# A minibinder against RNA polymerase sigma24 factor

A tyrosine, the first of an adjacent pair on a helix, is the landmark of this site on RNA polymerase sigma24 factor from Actinomycetes. Leucines and arginines surround it, and the binder is a helical protein of 70 residues. All structures and binding effects here are computed, not measured.

Target sequence: MTFESFVAEQGQSLLRLAFVLSGNRQHAEDLTQSALVDAYRHWSKVVAARSPEAYVRRMLINAHLSWRRRRWTTERPAELGESTAETVRDPSDALVERENLRTLLAGLAPRARTVLVLRYYVDLDDAAIAEAMGVTESSVRATASRALASLRRSATLTRLEETR

Starting binder sequence: SLTNAFDDAQMQAFLALAAGVPPEERQVVIERLQRMERRLEDALAADPGDEDVQWQLSETRTLRRRLRAA

Structure prediction before any mutation:
């Protein structure tokens, strides 16, 4: 496996992970680039891993967590990603829905978004999340509970109400 | 619990839709939702008047259809 073939095969998956972690596209591209640079610098170690994909994914998560440790309390939700003032009249329903979900995700506080992504997208258990984030498991559970409640209030999860 | 399993499946589907995951990853989530649907159907068969389970089953079916349409 070459680095170039890995990027061709896994680059979009890494970008999607970075996007759900960061809540905005510019930061997601920066995280992905940082993780790929680190993977290139340590390529012999990456290919020796049981799963090079999982190894680089962990490098990306660790880069995100390291950056956030310095900025947990000072970073606002991704308000700068609101340059979509233009109402795009023609997107398919699936494209419009995805943008709405991305907006709700970006509206979560960075800690809350990180907990949900690690728990439900990356599928880490709460002990692993707590260790990675340097917090208690109780804090992980409380943060997840509040984040889920916040999303339900935003009506996106309840917009499945074609049920009545 | 059943409610915890439903909450997990709902959040997994939400993040898959938001991320725009490719068809093979969408199919994995669809299969998880189908398993959740079967669990909810079994619970409803045991207690047909359970309005929480009725709602959860309807929500799970809607998420599966949205993933198929994406």
């Amino acid at each position: 496996m070459t680095f170039e073939s890995f990027v061709a095969e896994q680059g979009q998956s890494l970008l999607r992970l970075a996007f759900v972690l960061s809540g905005n596209r510019q930061h997601a591209e920066d995280l992905t680039q940082s993780a790929l640079v680190d993977a290139y610098r340590h390529w012999s170690k990456v290919v020796a891993a049981r799963s090079p994909e999982a190894y680089v994914r962990r490098m990306l998560i660790n880069a995100h967590l390291s950056w956030r440790r310095r900025r947990w309390t000072t970073e606002r939700p991704a308000e700068l990603g609101e340059s979509t003032a233009e109402t795009v009249r023609d997107p398919s329903d699936a494209l419009v829905e995805r943008e709405n979900l991305r907006t709700l995700l970006a509206g979560l506080a960075p800690r809350a978004r990180t907990v949900l992504v690690l728990r439900y997208y990356v599928d880490l258990d709460d002990a692993a999340i707590a260790e990675a984030m340097g917090v208690t498991e109780s804090s992980v559970r409380a943060t997840a509970s509040r984040a889920l409640a916040s999303l339900r209030r935003s009506a996106t999860l309840t917009r499945l109400e074609e049920t009545r | 619990s059943l409610t915890n399993a439903f909450d997990d499946a709902q959040m997994q589907a939400f993040l898959a839709l938001a991320a725009g995951v490719p068809p093979e990853e969408r199919q994995v989530v669809i299969e998880r939702l189908q398993r959740m649907e079967r669990r909810l159907e079994d619970a409803l068969a045991a207690d047909p008047g359970d309005e929480d389970v009725q709602w959860q089953l309807s929500e799970t079916r809607t998420l599966r259809r949205r993933l198929r349409a994406a």

At the start, binder helix 1 lays Met11, Phe14 and Leu15 against a hydrophobic surface that includes target Leu101, Leu105, Tyr120 and Tyr121. From helix 3, binder Arg66 reaches target Glu97. Each design is made from, and compared with, the best one so far, called the parent.

## Helix 1 and the surface beneath it

Predicted affinity for p.Asn4Asp: a decline from the parent. Binder Asn4 has no steady target contact, yet the aspartate variant cannot be placed reliably on the target. The contacts do not explain this, and the edit is dropped.

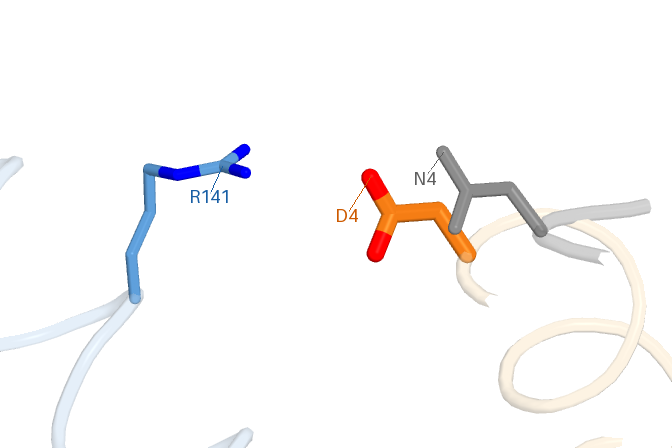
p.Asn4Asp near target Arg141, with the old side chain gray, the new one orange and target residues blue. The close-ups each come from a single predicted structure, whose polar contacts are dashed; some don't hold up in repeat predictions, and the text doesn't count them.

With p.Leu15Asn + p.Leu17Phe, the binder is predicted to bind more weakly than the parent. Binder Leu15 rests on target Leu105, Val117, Tyr120 and Tyr121, and binder Leu17 on target Leu101. The variant's pose is uncertain. Polar asparagine seems ill suited to that greasy surface, but the phenylalanine may share the blame.

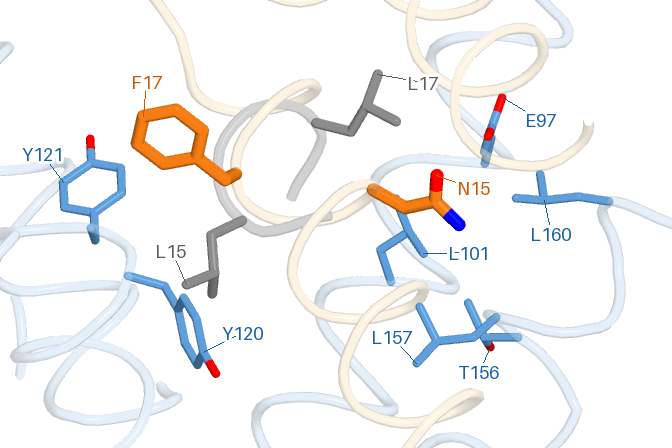
p.Leu15Asn + p.Leu17Phe laid onto the earlier design's pose, with target Leu101, Tyr120 and Tyr121.

Owing to p.Asp7Lys, the modeled complex weakens. Binder Asp7 forms a salt bridge with target Arg152, and the lysine variant has no dependable pose. Reversing the charge probably turns attraction into repulsion. Asp7 stays.

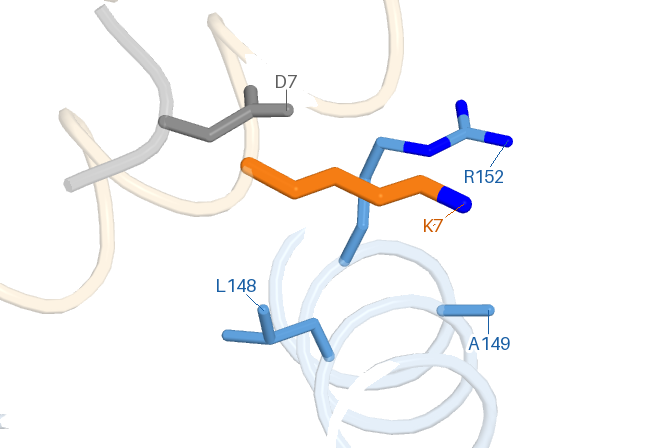
p.Asp7Lys with target Leu148, Ala149 and Arg152.

When p.Gln10Arg is modeled, the complex is greatly stabilized. Binder Gln10 hydrogen bonds to target Arg152, whereas Arg10 bonds to the backbone of target Leu151 and lies against target Leu157. Arginine's reach, with a hydrogen-bond donor at the end of a nonpolar stem, plausibly suits this spot. Although binder Gln12 loses its packing on target Tyr120, this design becomes the parent.

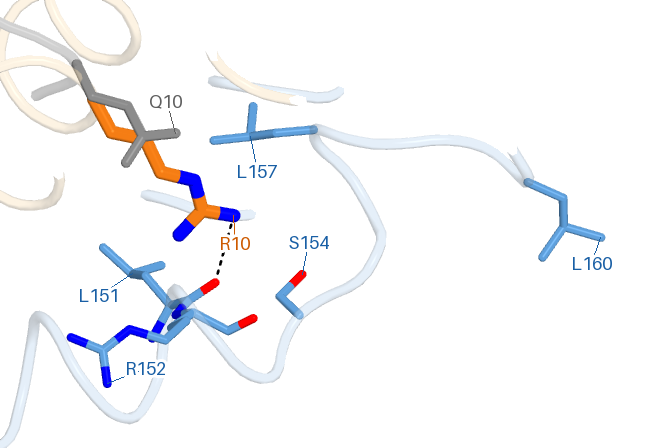
p.Gln10Arg with target Leu151, Arg152 and Leu157.

## Around target Glu97 and Arg98

Predicted binding by the p.Arg66Gln variant trails that of the parent. Binder Arg66 packs against target Glu97, forms a salt bridge with it and hydrogen bonds to the backbone of target Leu157. Glutamine manages only a hydrogen bond to Glu97, suggesting that both length and charge matter. Arg66 stays.

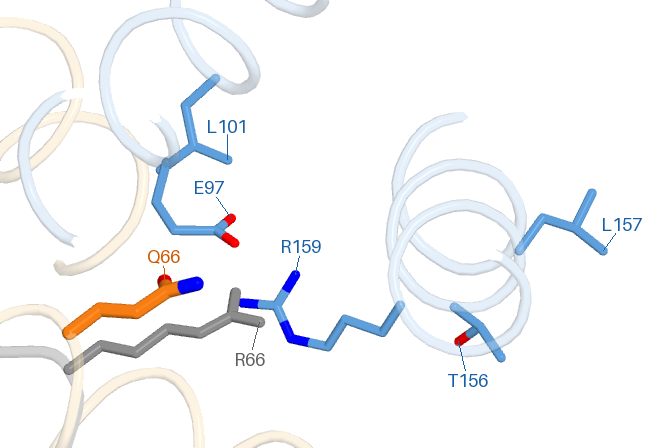
p.Arg66Gln with target Glu97 and Leu157.

Adding p.Gly20Asp should leave binding about the same. Binder Gly20, in the loop after helix 1, only grazes target Arg16 and Arg98, while aspartate packs on Arg98 and pairs with its charge. The new bridge may just repay the cost of shedding water and losing glycine's flexibility. The edit is not kept.

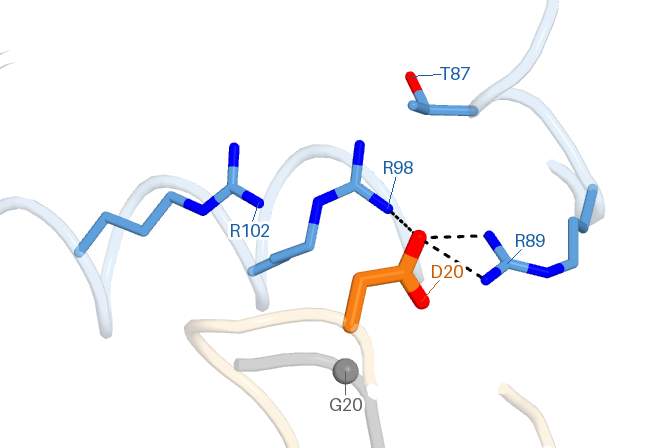
p.Gly20Asp with target Arg98 and Arg102.

## The tyrosine pair and Leu101

Predicted affinity for p.Leu15Lys: a steep decline from the parent. Binder Leu15 fits against target Leu105, Val117 and both tyrosines, and with lysine no trustworthy pose emerges. Burying a charge among these side chains is probably costly. This single edit shows that position 15 is sensitive in its own right.

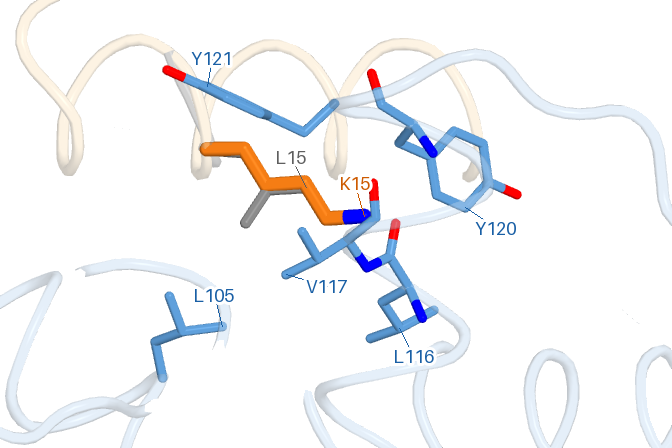
p.Leu15Lys laid onto the earlier design's pose, with target Leu105, Val117, Tyr120 and Tyr121.

With p.Leu15Trp + p.Leu17Glu, the binder is expected to bind far more weakly than the parent. Both binder leucines make nonpolar contacts, and the variant cannot be positioned with confidence. Tryptophan may be too bulky beside the target tyrosines, and glutamate is a poor partner for target Leu101, but the effects cannot be separated.

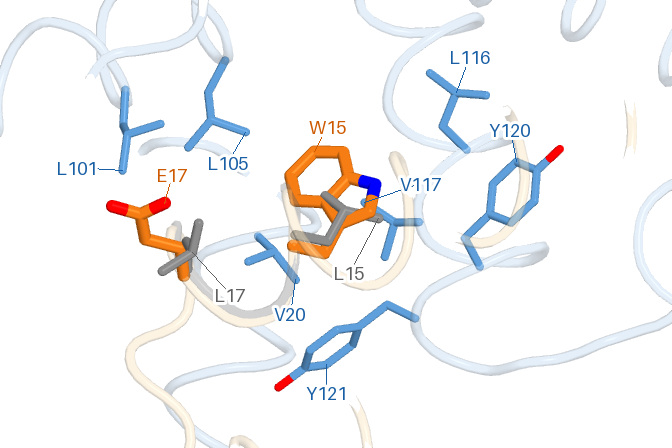
p.Leu15Trp + p.Leu17Glu with target Leu101, Val117, Tyr120 and Tyr121.

Owing to p.Leu17Glu + p.Gly20Gln, the computed complex weakens sharply. Again the pose is unresolved, this time with binder Leu15 intact. Binder Gly20 makes little contact and has tolerated aspartate, so suspicion falls on the charge replacing Leu17 against target Leu101, though neither edit is tested alone.

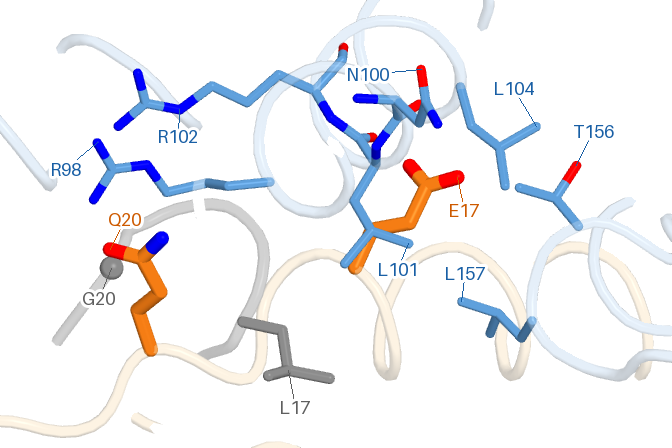
p.Leu17Glu + p.Gly20Gln laid onto the earlier design's pose, with target Arg98, Leu101 and Arg102.

When p.Ala19Gln + p.Arg66Leu is modeled, the complex is severely destabilized. No reliable pose is found. Binder Ala19 sits against target Tyr121, where glutamine may lack room, and leucine cannot reproduce the salt bridge from binder Arg66 to target Glu97. Either change could contribute, and the p.Gln10Arg design remains the parent.

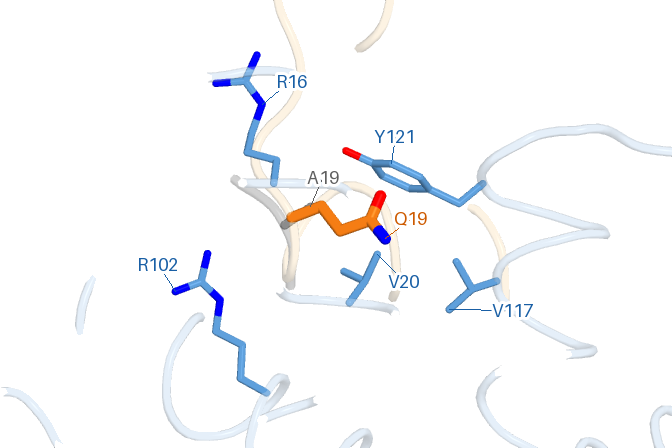
p.Ala19Gln laid onto the earlier design's pose, with target Arg16, Val20 and Tyr121.

Predicted binding by the p.Gln12Lys + p.Arg68Glu variant surpasses that of the parent. Binder Gln12 only brushes target Tyr120, but Lys12 lies along the ring and forms a salt bridge with target Asp123. Binder Asp8 gives up its hydrogen bond to Tyr120, and binder position 68 has no steady contact before or after. Lysine offers the visible explanation, although the pairing leaves its share unproven. Both edits are carried forward.

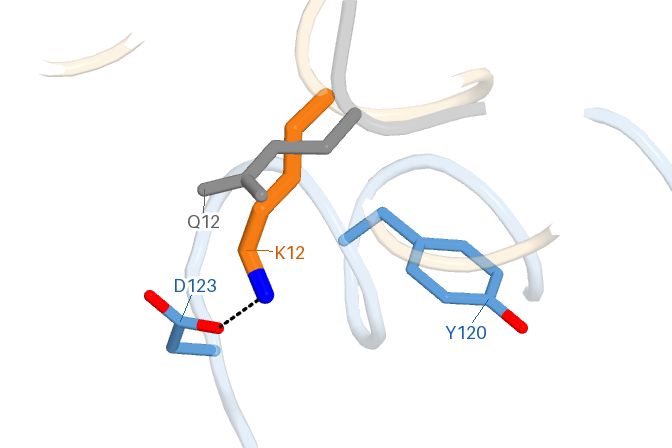
p.Gln12Lys with target Tyr120 and Asp123.

## The hydrophobic face near Phe19 and Val20

Adding p.Ala18Leu should make little difference to binding. Binder Ala18 makes a backbone hydrogen bond with target Arg102, while leucine packs against target Phe19, Val20, Arg102 and Leu105. The broader contact brings no clear predicted gain, so the parent is unchanged.

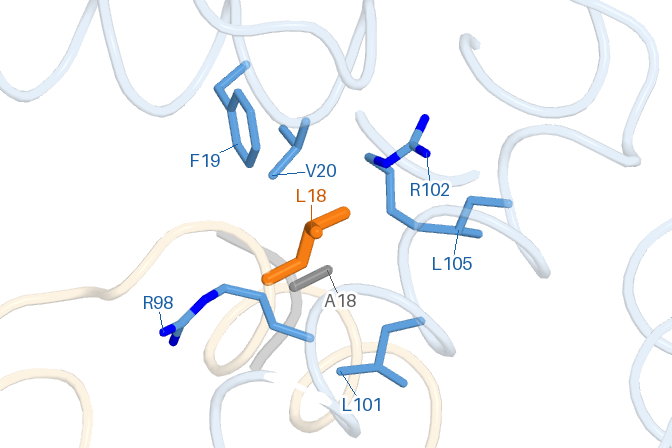
p.Ala18Leu with target Phe19, Val20, Arg102 and Leu105.

Predicted affinity for p.Phe14Val + p.Ala18Leu: an improvement over the parent. Binder Phe14 spans target Leu101, Leu104 and Leu105, whereas Val14 touches only Leu101. Binder Leu18 now meets target Phe19, Val20, Leu101 and Arg102, and binder Leu15 loses a contact with Val20.

Since Leu18 alone is neutral, the valine makes the difference in this setting. Positions 14 and 18 lie a helical turn apart, so shrinking one may let the other settle. Valine is not tested without Leu18, and the pair enters the parent together.

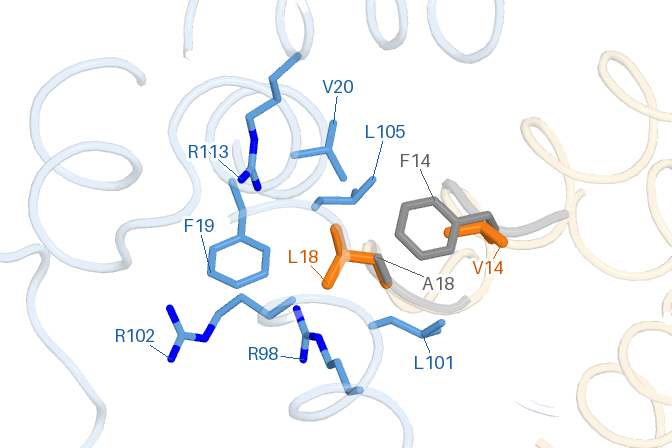
p.Phe14Val + p.Ala18Leu with target Phe19, Val20, Leu101, Arg102 and Leu105.

With p.Leu15Ala + p.Leu17Val, the binder is predicted to bind much more weakly than the parent. Binder Leu15 covers target Val117 and the tyrosines, and binder Leu17 covers target Leu101. The variant has no credible pose. Both replacements are nonpolar but smaller, suggesting that at least one position needs leucine's size or shape.

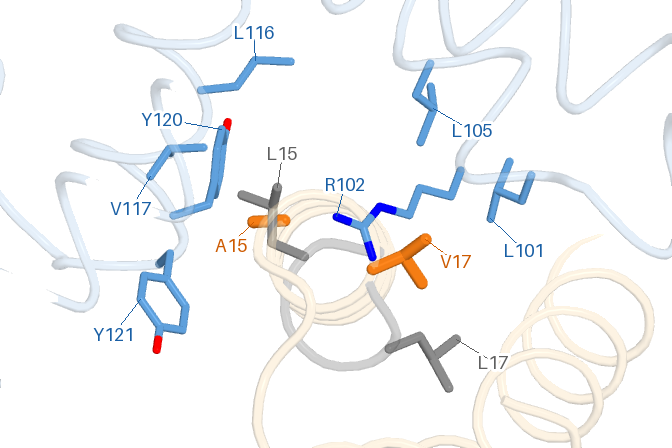
p.Leu15Ala + p.Leu17Val with target Leu101, Val117, Tyr120 and Tyr121.

## The ends of helix 1

Owing to p.Asp7Ile + p.Pro22Gln, the modeled complex weakens greatly. Binder Ile7 keeps aspartate's contact with target Leu148 but loses the bridge to target Arg152. Binder Gln22 scarcely reaches target Arg16, against which proline packs, and binder Lys12 slips off target Tyr120. The missing bridge fits the lysine result at position 7, but the loop edit may also matter. Neither is kept.

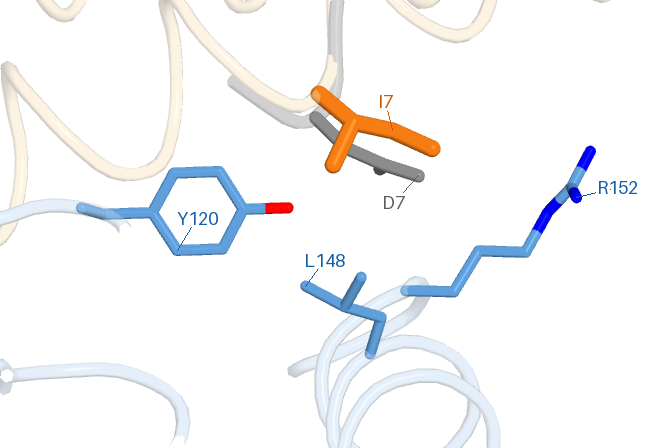
p.Asp7Ile with target Tyr120, Leu148 and Arg152.

## Helix 3 and the region around Leu157

When p.Ser58Thr + p.Thr62Val is modeled, the complex is essentially unaffected. Binder position 58 skims target Thr158 with either side chain. Binder Thr62 packs on target Leu157 and hydrogen bonds to Thr158, while valine, lacking the hydroxyl, only grazes target Leu157 and Glu161. These contacts seem to add little, and the parent stands.

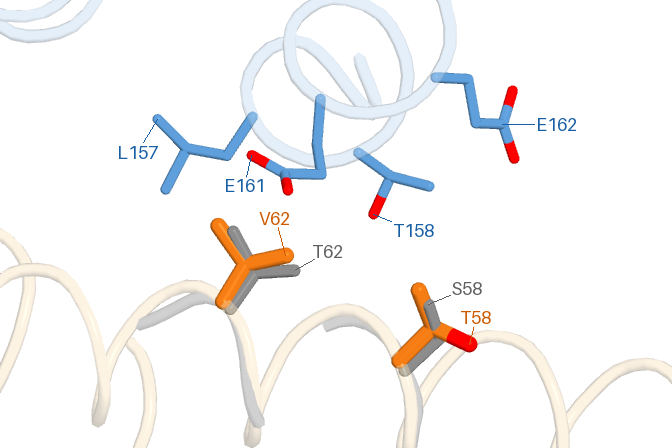
p.Ser58Thr + p.Thr62Val with target Leu157, Thr158 and Glu161.

Predicted binding by the p.Ala69Lys variant resembles that of the parent. Neither residue makes a steady target contact, as might be expected near the binder's tip. Binder Glu59 gains packing against target Leu157 without evident benefit, and the edit is set aside.

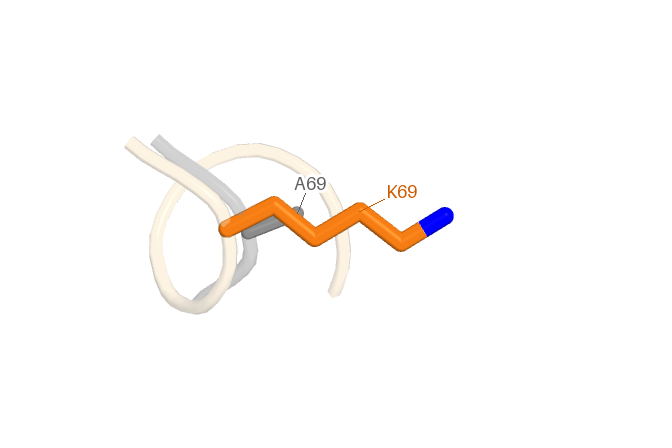
p.Ala69Lys, with no target residue close enough to be drawn.

Adding p.Glu59Asp should leave binding much as it is. Binder Glu59 hydrogen bonds to target Thr156 and Thr158 and packs on Thr156, but the shorter aspartate holds no steady contact. Binder Leu18 also loses touch with target Leu101. Water may readily replace such hydrogen bonds. Glu59 stays.

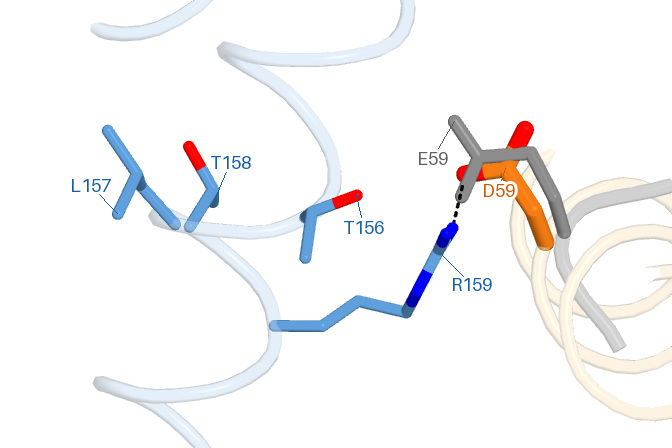
p.Glu59Asp with target Thr156, Leu157 and Thr158.

## Beside target Asp123 and Leu101

Predicted affinity for p.Lys12Asn + p.Leu17His: a decline from the parent. Binder Asn12 trades lysine's ring packing and bridge to target Asp123 for a hydrogen bond to the backbone of target Tyr120. Binder His17 still touches target Leu101 but is more polar than leucine. Elsewhere, binder Asp8 regains its hydrogen bond to Tyr120 and binder Glu59 packs on target Leu157. These gains apparently fall short, and either edit may be responsible.

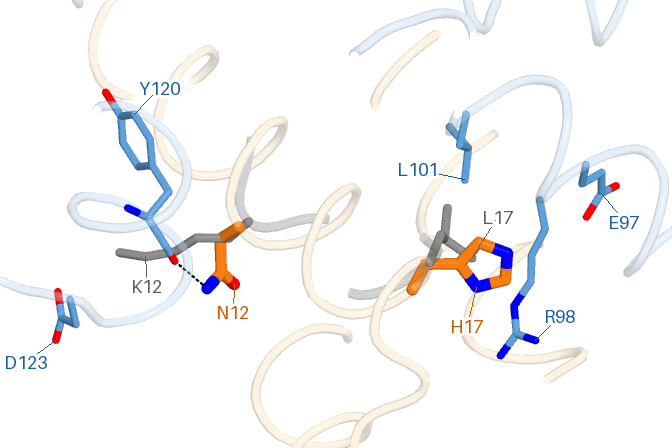
p.Lys12Asn + p.Leu17His with target Leu101, Tyr120 and Asp123.

## The interface as a whole

The best design carries p.Gln10Arg + p.Gln12Lys + p.Phe14Val + p.Ala18Leu + p.Arg68Glu. It is predicted to bind far better than the starting binder, with a confidently modeled interface.

Final binder sequence: SLTNAFDDARMKAVLALLAGVPPEERQVVIERLQRMERRLEDALAADPGDEDVQWQLSETRTLRRRLEAA

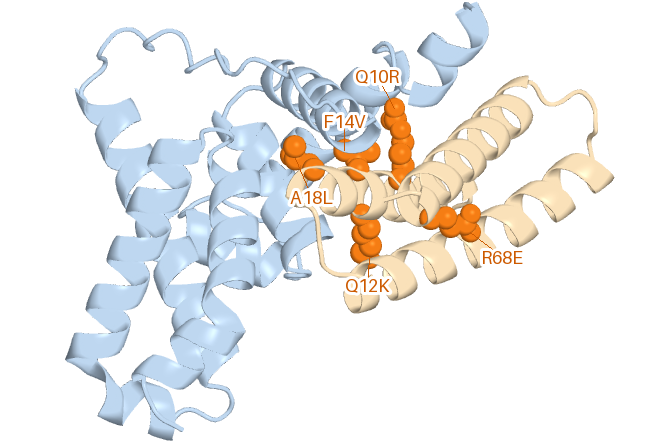
The final complex, with the target pale blue, the binder pale orange and side chains that differ from the start as orange spheres.

The predictions favor a well-fitted hydrophobic face on binder helix 1. Leu15 belongs against target Val117, Tyr120 and Tyr121, and Leu17 against target Leu101. Every design replacing either fares worse, although position 17 is never edited alone. Binder Val14 and Leu18 work as a pair, while Met11, never edited, covers target Leu116, Tyr120, Leu148 and Leu151.

Around that face, the models favor binder Asp7 opposite target Arg152, Arg10 reaching the backbone of target Leu151, and Arg66 opposite target Glu97. Binder Lys12 beside target Tyr120 and Asp123 is supported only by paired edits. Binder positions 58, 59, 62 and 69 tolerate the changes tried, as does position 20 with aspartate.

The predictions argue against placing charges in the hydrophobic face, shrinking Leu15 and Leu17 together, or removing the charges at positions 7 and 66. An added contact is not by itself a reason to expect tighter binding.